Engineer: The target is a Tf2-1-like SH3-like domain-containing protein from Juglans, possibly just one domain of it: MTAAQSRQKSYSDTRRRDLLFEGGDWVYLKVSPMKGVKRFGKKGKLSPRYVGPFQILEKVGPVAYRIALPEYFGEIHDVFHVSSLKKSFGQQEPRFVDPGSIQLRPDLTYEVVPTQILDRKEQQLRSKSIPLVMVSWGDPLAQDFSWEREVDMRKFYPYLFG

The starting design is a helical minibinder of 79 residues: DSEKAFKKFKKRLLELAEEIKKEYPGSLWAAVIFMARAERMLEENSDKFSEEQMDELYSFLKDLANKVYNEMKELKKKQ

Predicted structure:
């Protein structure tokens, strides 16, 4: 593709992205796995996942669409901003989550629990040393790893420490 | 050849739709699951089809998934 064709196509695509979907299109919904429930409910967000695909029923605003969600999702409103939607994928890039394997909340989050401890270190913080553990959250193949305070993990998830 | 493989693949998609409708009777999840599995099948076989054939298969797939959704929605209303 020549540079002139590429620039022209890019401009045209930008204008048409304001009209991204139509009824009968299929999209994925961006969701956020969350660490734990009570300890990490607000601040424990992991990298986003995509659930779906779901059918677009109609456009309800300039950047908002109604989605056919099975009632299994409970209290979730069925209208979403385009930033929460992605077209059906031709290749497997994002981590898909089986819609039946999660309990999705109205804010598009769902809980994951830690499955194993991968590593340990001590972090020097001011005048103290704090033990940390590298935690694997949910499916190990998802590679959702984070350093967490060992004291917290022992308190909330003692099963990780034999 | 390519045209024979193309028609056979469409038949496989129709068969998958029937299997999933039996597995998830009267459930809107049938269309979601069908679309997810069918997209993976199409991606895994994409090297067997021309760009034009791929475009037609995606259109066919979308139409079939929409039919599954509507069919399950109507069955759910009668329950």
């Amino acid at each position: 593709m020549t540079a002139a064709q590429s620039r022209q196509k890019s401009y045209s695509d930008t204008r048409r992205r304001d009209l991204l979907f139509e009824g009968g299109d299929w999209v994925y919904l961006k969701v956020s796995p969350m660490k734990g429930v009570k300890r990490f409910g607000k601040k424990g967000k992991l990298s986003p996942r995509y659930v779906g695909p779901f059918q677009i029923l109609e456009k309800v605003g300039p950047v908002a669409y109604r989605i056919a969600l099975p009632e299994y999702f409970g209290e979730i409103h069925d209208v979403f901003h385009v930033s929460s939607l992605k077209k059906s994928f031709g290749q497997q890039e994002p981590r898909f989550v089986d819609p039946g394997s999660i309990q999705l909340r109205p804010d598009l989050t769902y809980e994951v629990v830690p499955t194993q401890i991968l590593d340990r270190k001590e972090q020097q913080l001011r005048s103290k040393s704090i033990p940390l553990v590298m935690v694997s959250w949910g499916d190990p193949l998802a590679q959702d790893f984070s350093w967490e305070r060992e004291v917290d993990m022992r308190k909330f998830y003692p099963y990780l420490f034999g | 050849d390519s045209e024979k493989a193309f028609k056979k693949f469409k038949k496989r998609l129709l068969e998958l739709a029937e299997e999933i409708k039996k597995e998830y009777p009267g459930s809107l999840w049938a269309a979601v699951i069908f679309m997810a599995r069918a997209e993976r099948m199409l991606e895994e076989n994409s090297d067997k089809f021309s760009e034009e054939q791929m475009d037609e298969l995606y259109s066919f797939l979308k139409d079939l998934a929409n039919k599954v959704y509507n069919e399950m929605k109507e069955l759910k209303k009668k329950q």

Where do they meet?

Analyst: The binder's second and third helices cover target strand residues G24, D25, W26, Y28 and Q55, along with loop residues including G52, P53, P70, Y72, S88 and P99. Every structure and binding outcome here is a computational prediction, with no measurement behind it. Each mutation is in the binder, and each mutant is compared with the reference, the best design up to that point.

Engineer: What does A31E/M35R/E39R/E43N do, all in helix 2?

Analyst: It underperforms the starting design in silico. In the reference, A31 and M35 lie against target W26, M35 also meets target P53, and E39 hydrogen-bonds to target Y28 and S88. E43 has no steady partner. The mutant cannot be placed reliably. Putting charges against a nonpolar patch and reversing the charge at 39 could both hurt, but their effects cannot be separated.

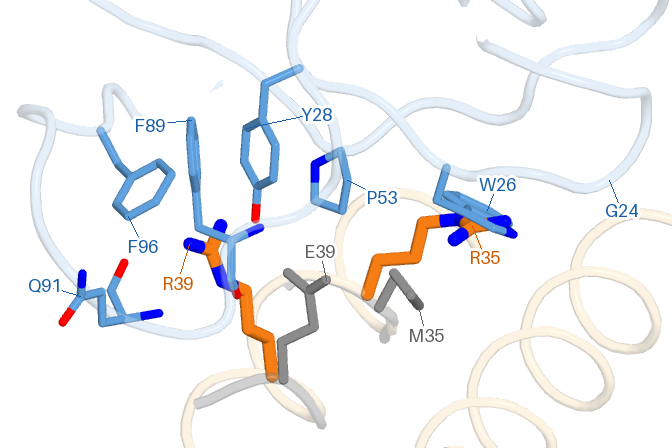
E39R and M35R, overlaid on the reference pose near target W26, Y28, P53 and F89, with old side chains gray, new ones orange and target residues blue. Throughout, dashed lines are the polar contacts of just the one model drawn; the text goes by what most predictions agree on, which may be fewer bonds.

Engineer: And A31G alone?

Analyst: It is predicted to diminish binding. Alanine's methyl group rests on target W26, while the glycine version has no dependable pose. Glycine removes that small hydrophobic contact and tends to loosen helices, and either effect could be responsible.

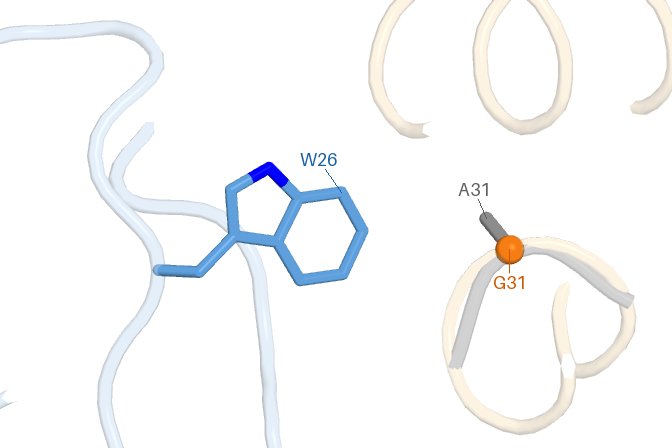
A31G, overlaid on the reference pose beside target W26.

Engineer: What about Y69N, in helix 3?

Analyst: This mutant underperforms in silico. The tyrosine ring covers target Q55, L57 and A68. Asparagine is shorter and more polar, so it probably cannot cover that surface, though the modelled complex is too uncertain to show it.

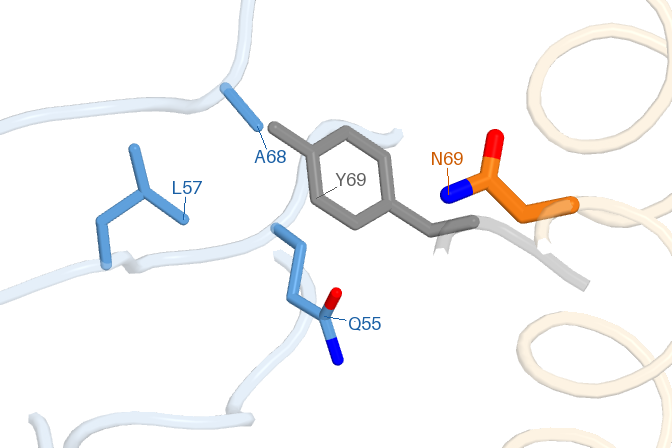
Y69N with target Q55, L57 and A68.

Engineer: How does N66S fare, a turn earlier?

Analyst: The prediction is diminished binding. N66 hydrogen-bonds to target W26, Q55 and the backbone of G24. An amide can donate and accept at a reach that serine's hydroxyl lacks, which may be why the mutant finds no clear placement.

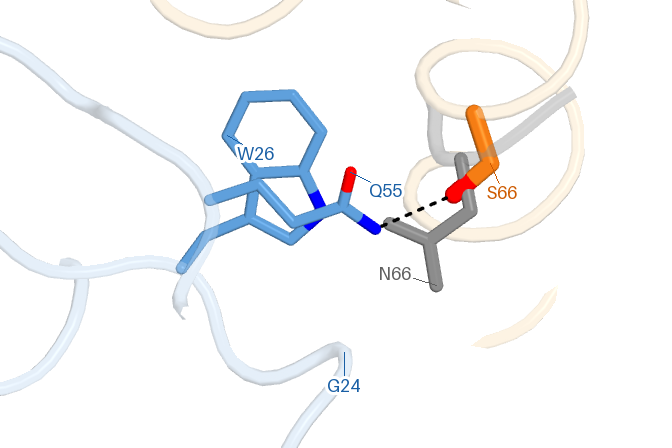
N66S with target G24, W26 and Q55.

Engineer: And Y58K, also in helix 3?

Analyst: Y58K outperforms the reference in silico. The tyrosine only grazes target F89, whereas lysine lies against it, as its long hydrocarbon stem allows. Binder M35 and L61 gain contact with F89 too, while E39 gives up its hydrogen bond to target S88. The likely benefit is a snugger seat for the F89 ring. This mutant becomes the reference, so K58 carries forward.

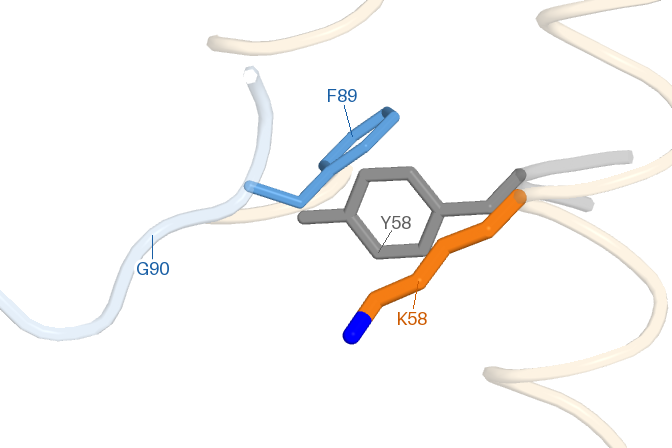
Y58K with target F89 and G90.

Engineer: What happens with E39M on that background?

Analyst: It is predicted to diminish binding sharply. In the reference, E39 hydrogen-bonds to target Y28 and the backbone of F89, and leans against S88 and F89. Methionine has similar length but no carboxylate, and yields no trustworthy pose. I infer that filling the space is insufficient without good hydrogen-bond acceptors.

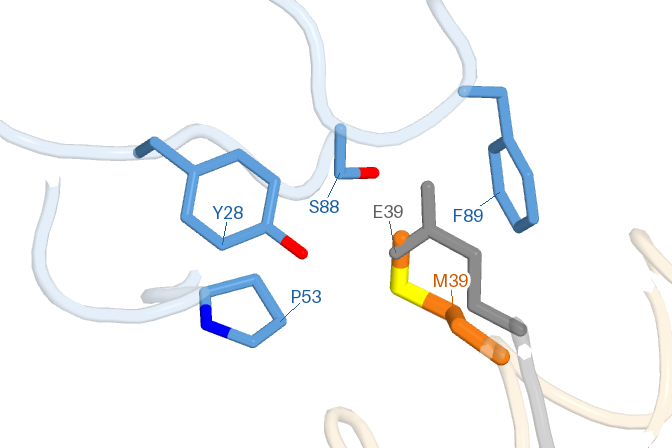
E39M with target Y28, P53, S88 and F89.

Engineer: How about L28G/M35L/L61M/A65E, spanning a loop and both contacting helices?

Analyst: That combination underperforms by a wide margin in silico. In the reference, L28 meets target P70, M35 bridges W26, P53 and F89, L61 touches F89, and A65 sits on W26. The mutant's placement is unresolved. A carboxylate against the tryptophan is one suspect and the missing leucine in the loop another, but neither is isolated.

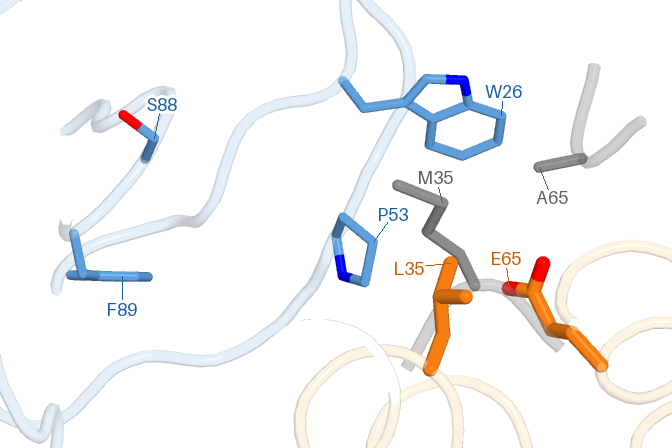
M35L and A65E with target W26, P53, S88 and F89.

Engineer: What does V32G do in helix 2?

Analyst: Predicted binding is greatly diminished. Valine fits against target G52, P53 and F54, and with glycine no convincing complex emerges. With the surrounding residues unchanged, removing the side chain probably leaves a gap that nothing compensates for.

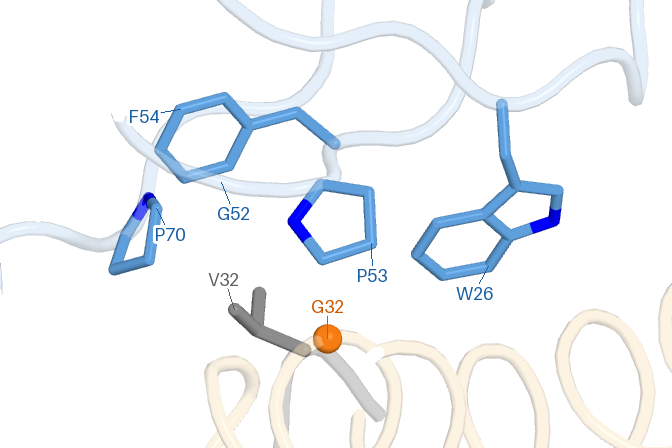
V32G, overlaid on the reference pose near target G52, P53 and F54.

Engineer: And A31G/V32A/K62Y/A65I?

Analyst: In silico it underperforms badly. It trims the side chains facing target W26 and the G52 to F54 stretch, enlarges A65 beside W26, and removes K62's salt bridge to target D25. A31G is unfavorable alone in the starting design, but without a reliable pose the loss cannot be apportioned.

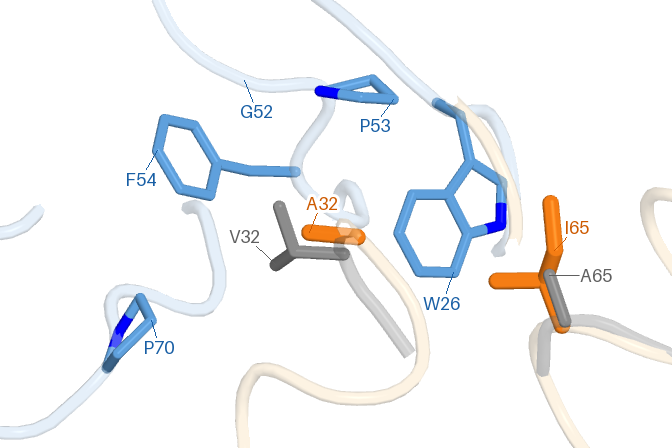
V32A and A65I, overlaid on the reference pose near target W26, G52, P53 and F54.

Engineer: What about N66D, which keeps the side chain's shape?

Analyst: It is predicted to diminish binding substantially. Aspartate cannot donate a hydrogen bond as asparagine can, and it brings negative charge near the backbone of target G24. Its contacts remain uncertain, but together with the serine result, this suggests that both reach and the neutral amide matter here.

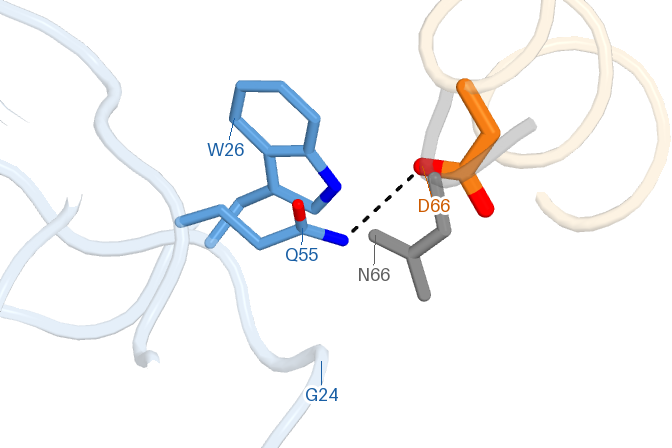
N66D with target G24, W26 and Q55.

Engineer: How does W29N do, at the start of helix 2?

Analyst: It heavily underperforms the reference in silico. Tryptophan spreads across target P70, Y72, F73 and P99, a patch of rings suited to nonpolar contact. Asparagine is probably too short and polar to cover it, and the mutant has no well-defined pose.

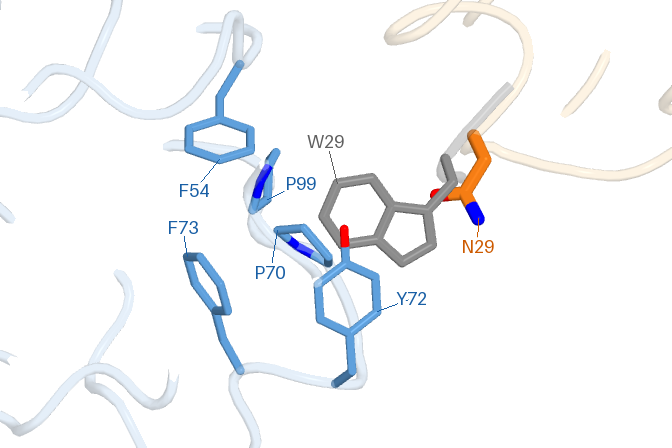
W29N with target P70, Y72, F73 and P99.

Engineer: And K62H, in helix 3?

Analyst: Binding is predicted to diminish steeply. Lysine lays its stem along target G24 and W26 and forms a salt bridge with D25. Histidine is shorter and mostly uncharged, so it probably does neither job well. No credible placement is found for it.

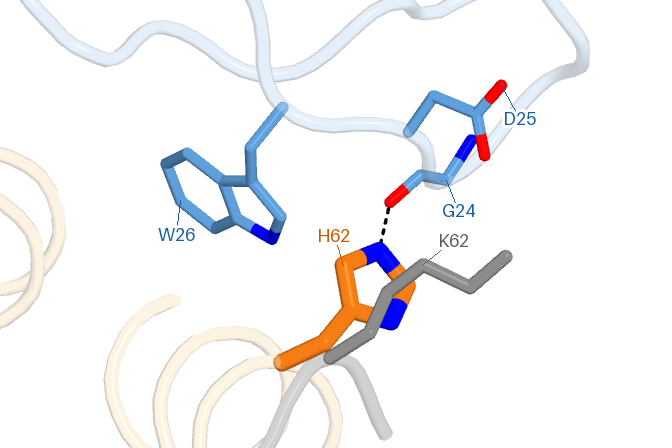
K62H with target G24, D25 and W26.

Engineer: What comes of K4E/V32L/L61I/N70D?

Analyst: This mutant underperforms severely in silico. Binder K4 and N70 have no lasting target contacts, while V32 faces target G52, P53 and F54, and L61 faces F89. Leucine could crowd the space at 32, and the added negative charge could matter, but the pose is too doubtful to identify a cause.

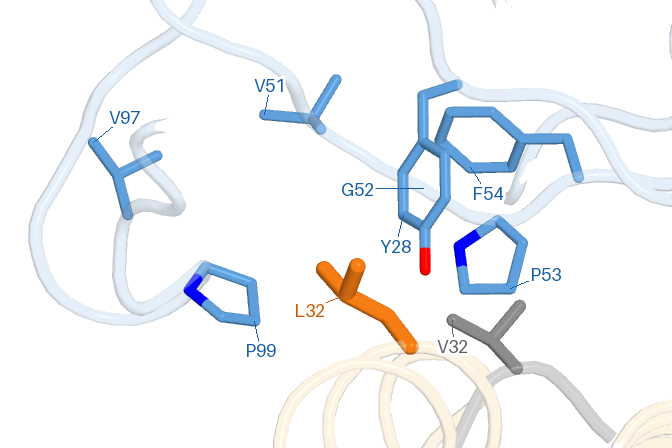
V32L with target residues including G52, P53, F54 and P99.

Engineer: What does K62Y do by itself?

Analyst: It is predicted to diminish binding, though less than histidine does. Tyrosine keeps contact with target W26 and reaches F89, but loses G24 and the salt bridge to D25. The aromatic contact seems to repay only part of what the lysine provides.

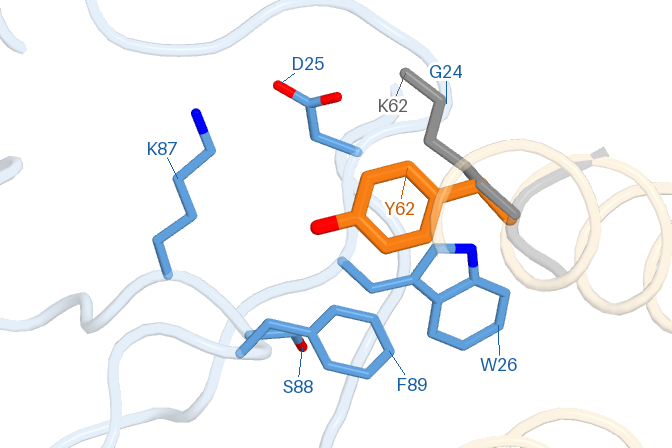
K62Y with target G24, D25, W26 and F89.

Engineer: And its neighbor, with L61V?

Analyst: Predicted binding is essentially unchanged. Valine touches target F89 just as leucine does, suggesting some latitude in the size of this hydrophobic side chain. The reference keeps L61.

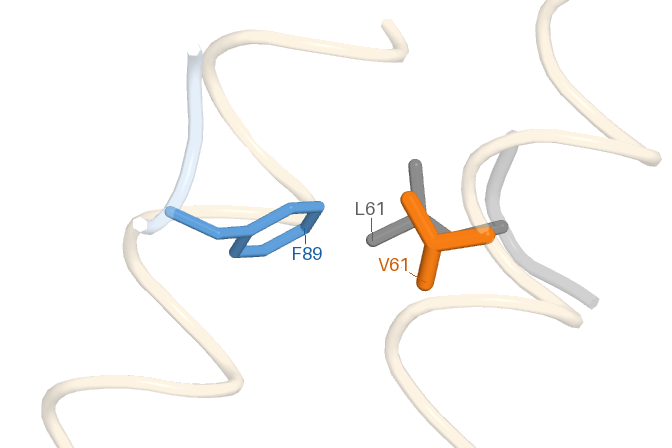
L61V with target F89.

Engineer: What about W29K/V32G/A36F/D63G?

Analyst: It outperforms the reference by a wide margin in silico. A36 only brushes target G52 and P53, whereas F36 reaches target Y28, F96, V97 and D98. K29 keeps the tryptophan's contacts with target P70, Y72 and P99, presumably through its long stem, but loses F73. G32 merely skims the surface, and position 63 has no steady contact before or after.

Elsewhere, binder R40 gains hydrogen bonds to target Y28 and Q92. N66 loses its bonds to target G24 and W26, and Y69 loses contact with target Q55, so the interface shifts toward helix 2.

V32G is very unfavorable alone, so its effect depends on context. Perhaps F36, a turn away, uses the freed room and replaces the lost packing, but no mutant isolates its contribution. All four mutations carry forward into the new reference.

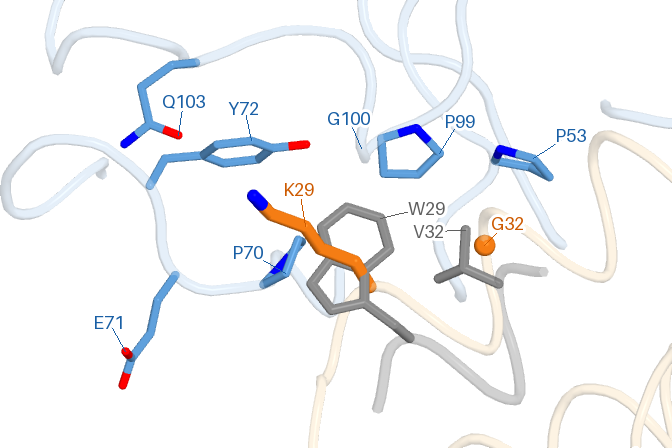
W29K and V32G with target P53, P70, Y72 and P99.

Engineer: How does E43Y fare in helix 2?

Analyst: It performs about level with the reference in silico. Glutamate and tyrosine both lie against target Q92, and the ring gains no new partner, so this contact seems undemanding. E43 stays.

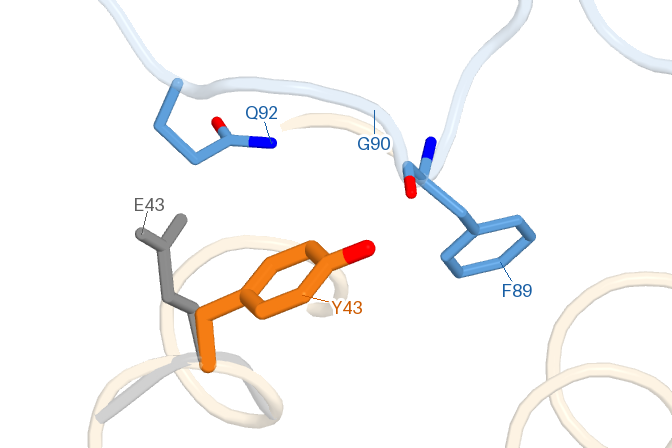
E43Y with target F89, G90 and Q92.

Engineer: Which design is best overall?

Analyst: The one carrying W29K/V32G/A36F/Y58K/D63G, which far outperforms the start in silico and has a confidently predicted interface: DSEKAFKKFKKRLLELAEEIKKEYPGSLKAAGIFMFRAERMLEENSDKFSEEQMDELKSFLKGLANKVYNEMKELKKKQ

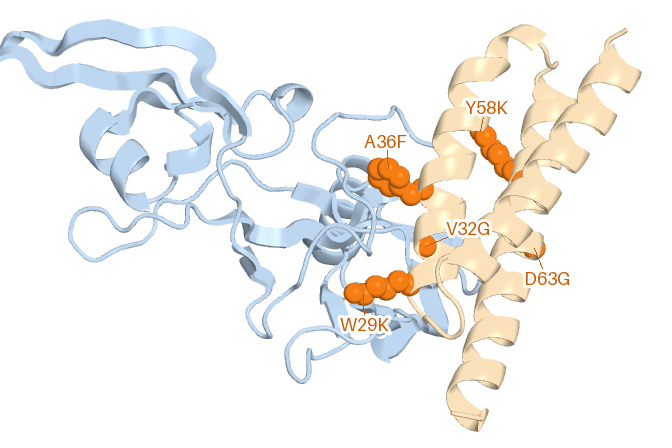
The final complex, with the target pale blue, the binder pale orange and side chains that differ from the start as orange spheres.

Engineer: So what does this target want from a binder?

Analyst: The predictions favor close nonpolar cover for its exposed rings. Target W26 is met by small alanines at binder positions 31 and 65 and by M35. Target F89 is surrounded by M35, L42, K58 and L61, with valine tolerated at 61. The target's P70, Y72 and P99 patch takes L28 and a side chain with long nonpolar reach at 29. Helix 2 does best with F36 against target Y28 and F96 to D98, in company with G32 and K29.

Among polar contacts, the predictions favor glutamate at 39 for target Y28 and the F89 backbone, and lysine at 62 for target D25. The best design also has R40 bonding to target Y28 and Q92, and K76 pairing with target E71. N66 and Y69 are preferred over the replacements tried, though both have fewer partners in the final complex.

The changes to avoid are removing the carboxylate at 39 or the charge at 62, placing glycine at 31, serine or aspartate at 66, or asparagine at 29 or 69, and shrinking 32 on its own. Charges pressed against target W26 also look risky, although that evidence comes only from combined mutations.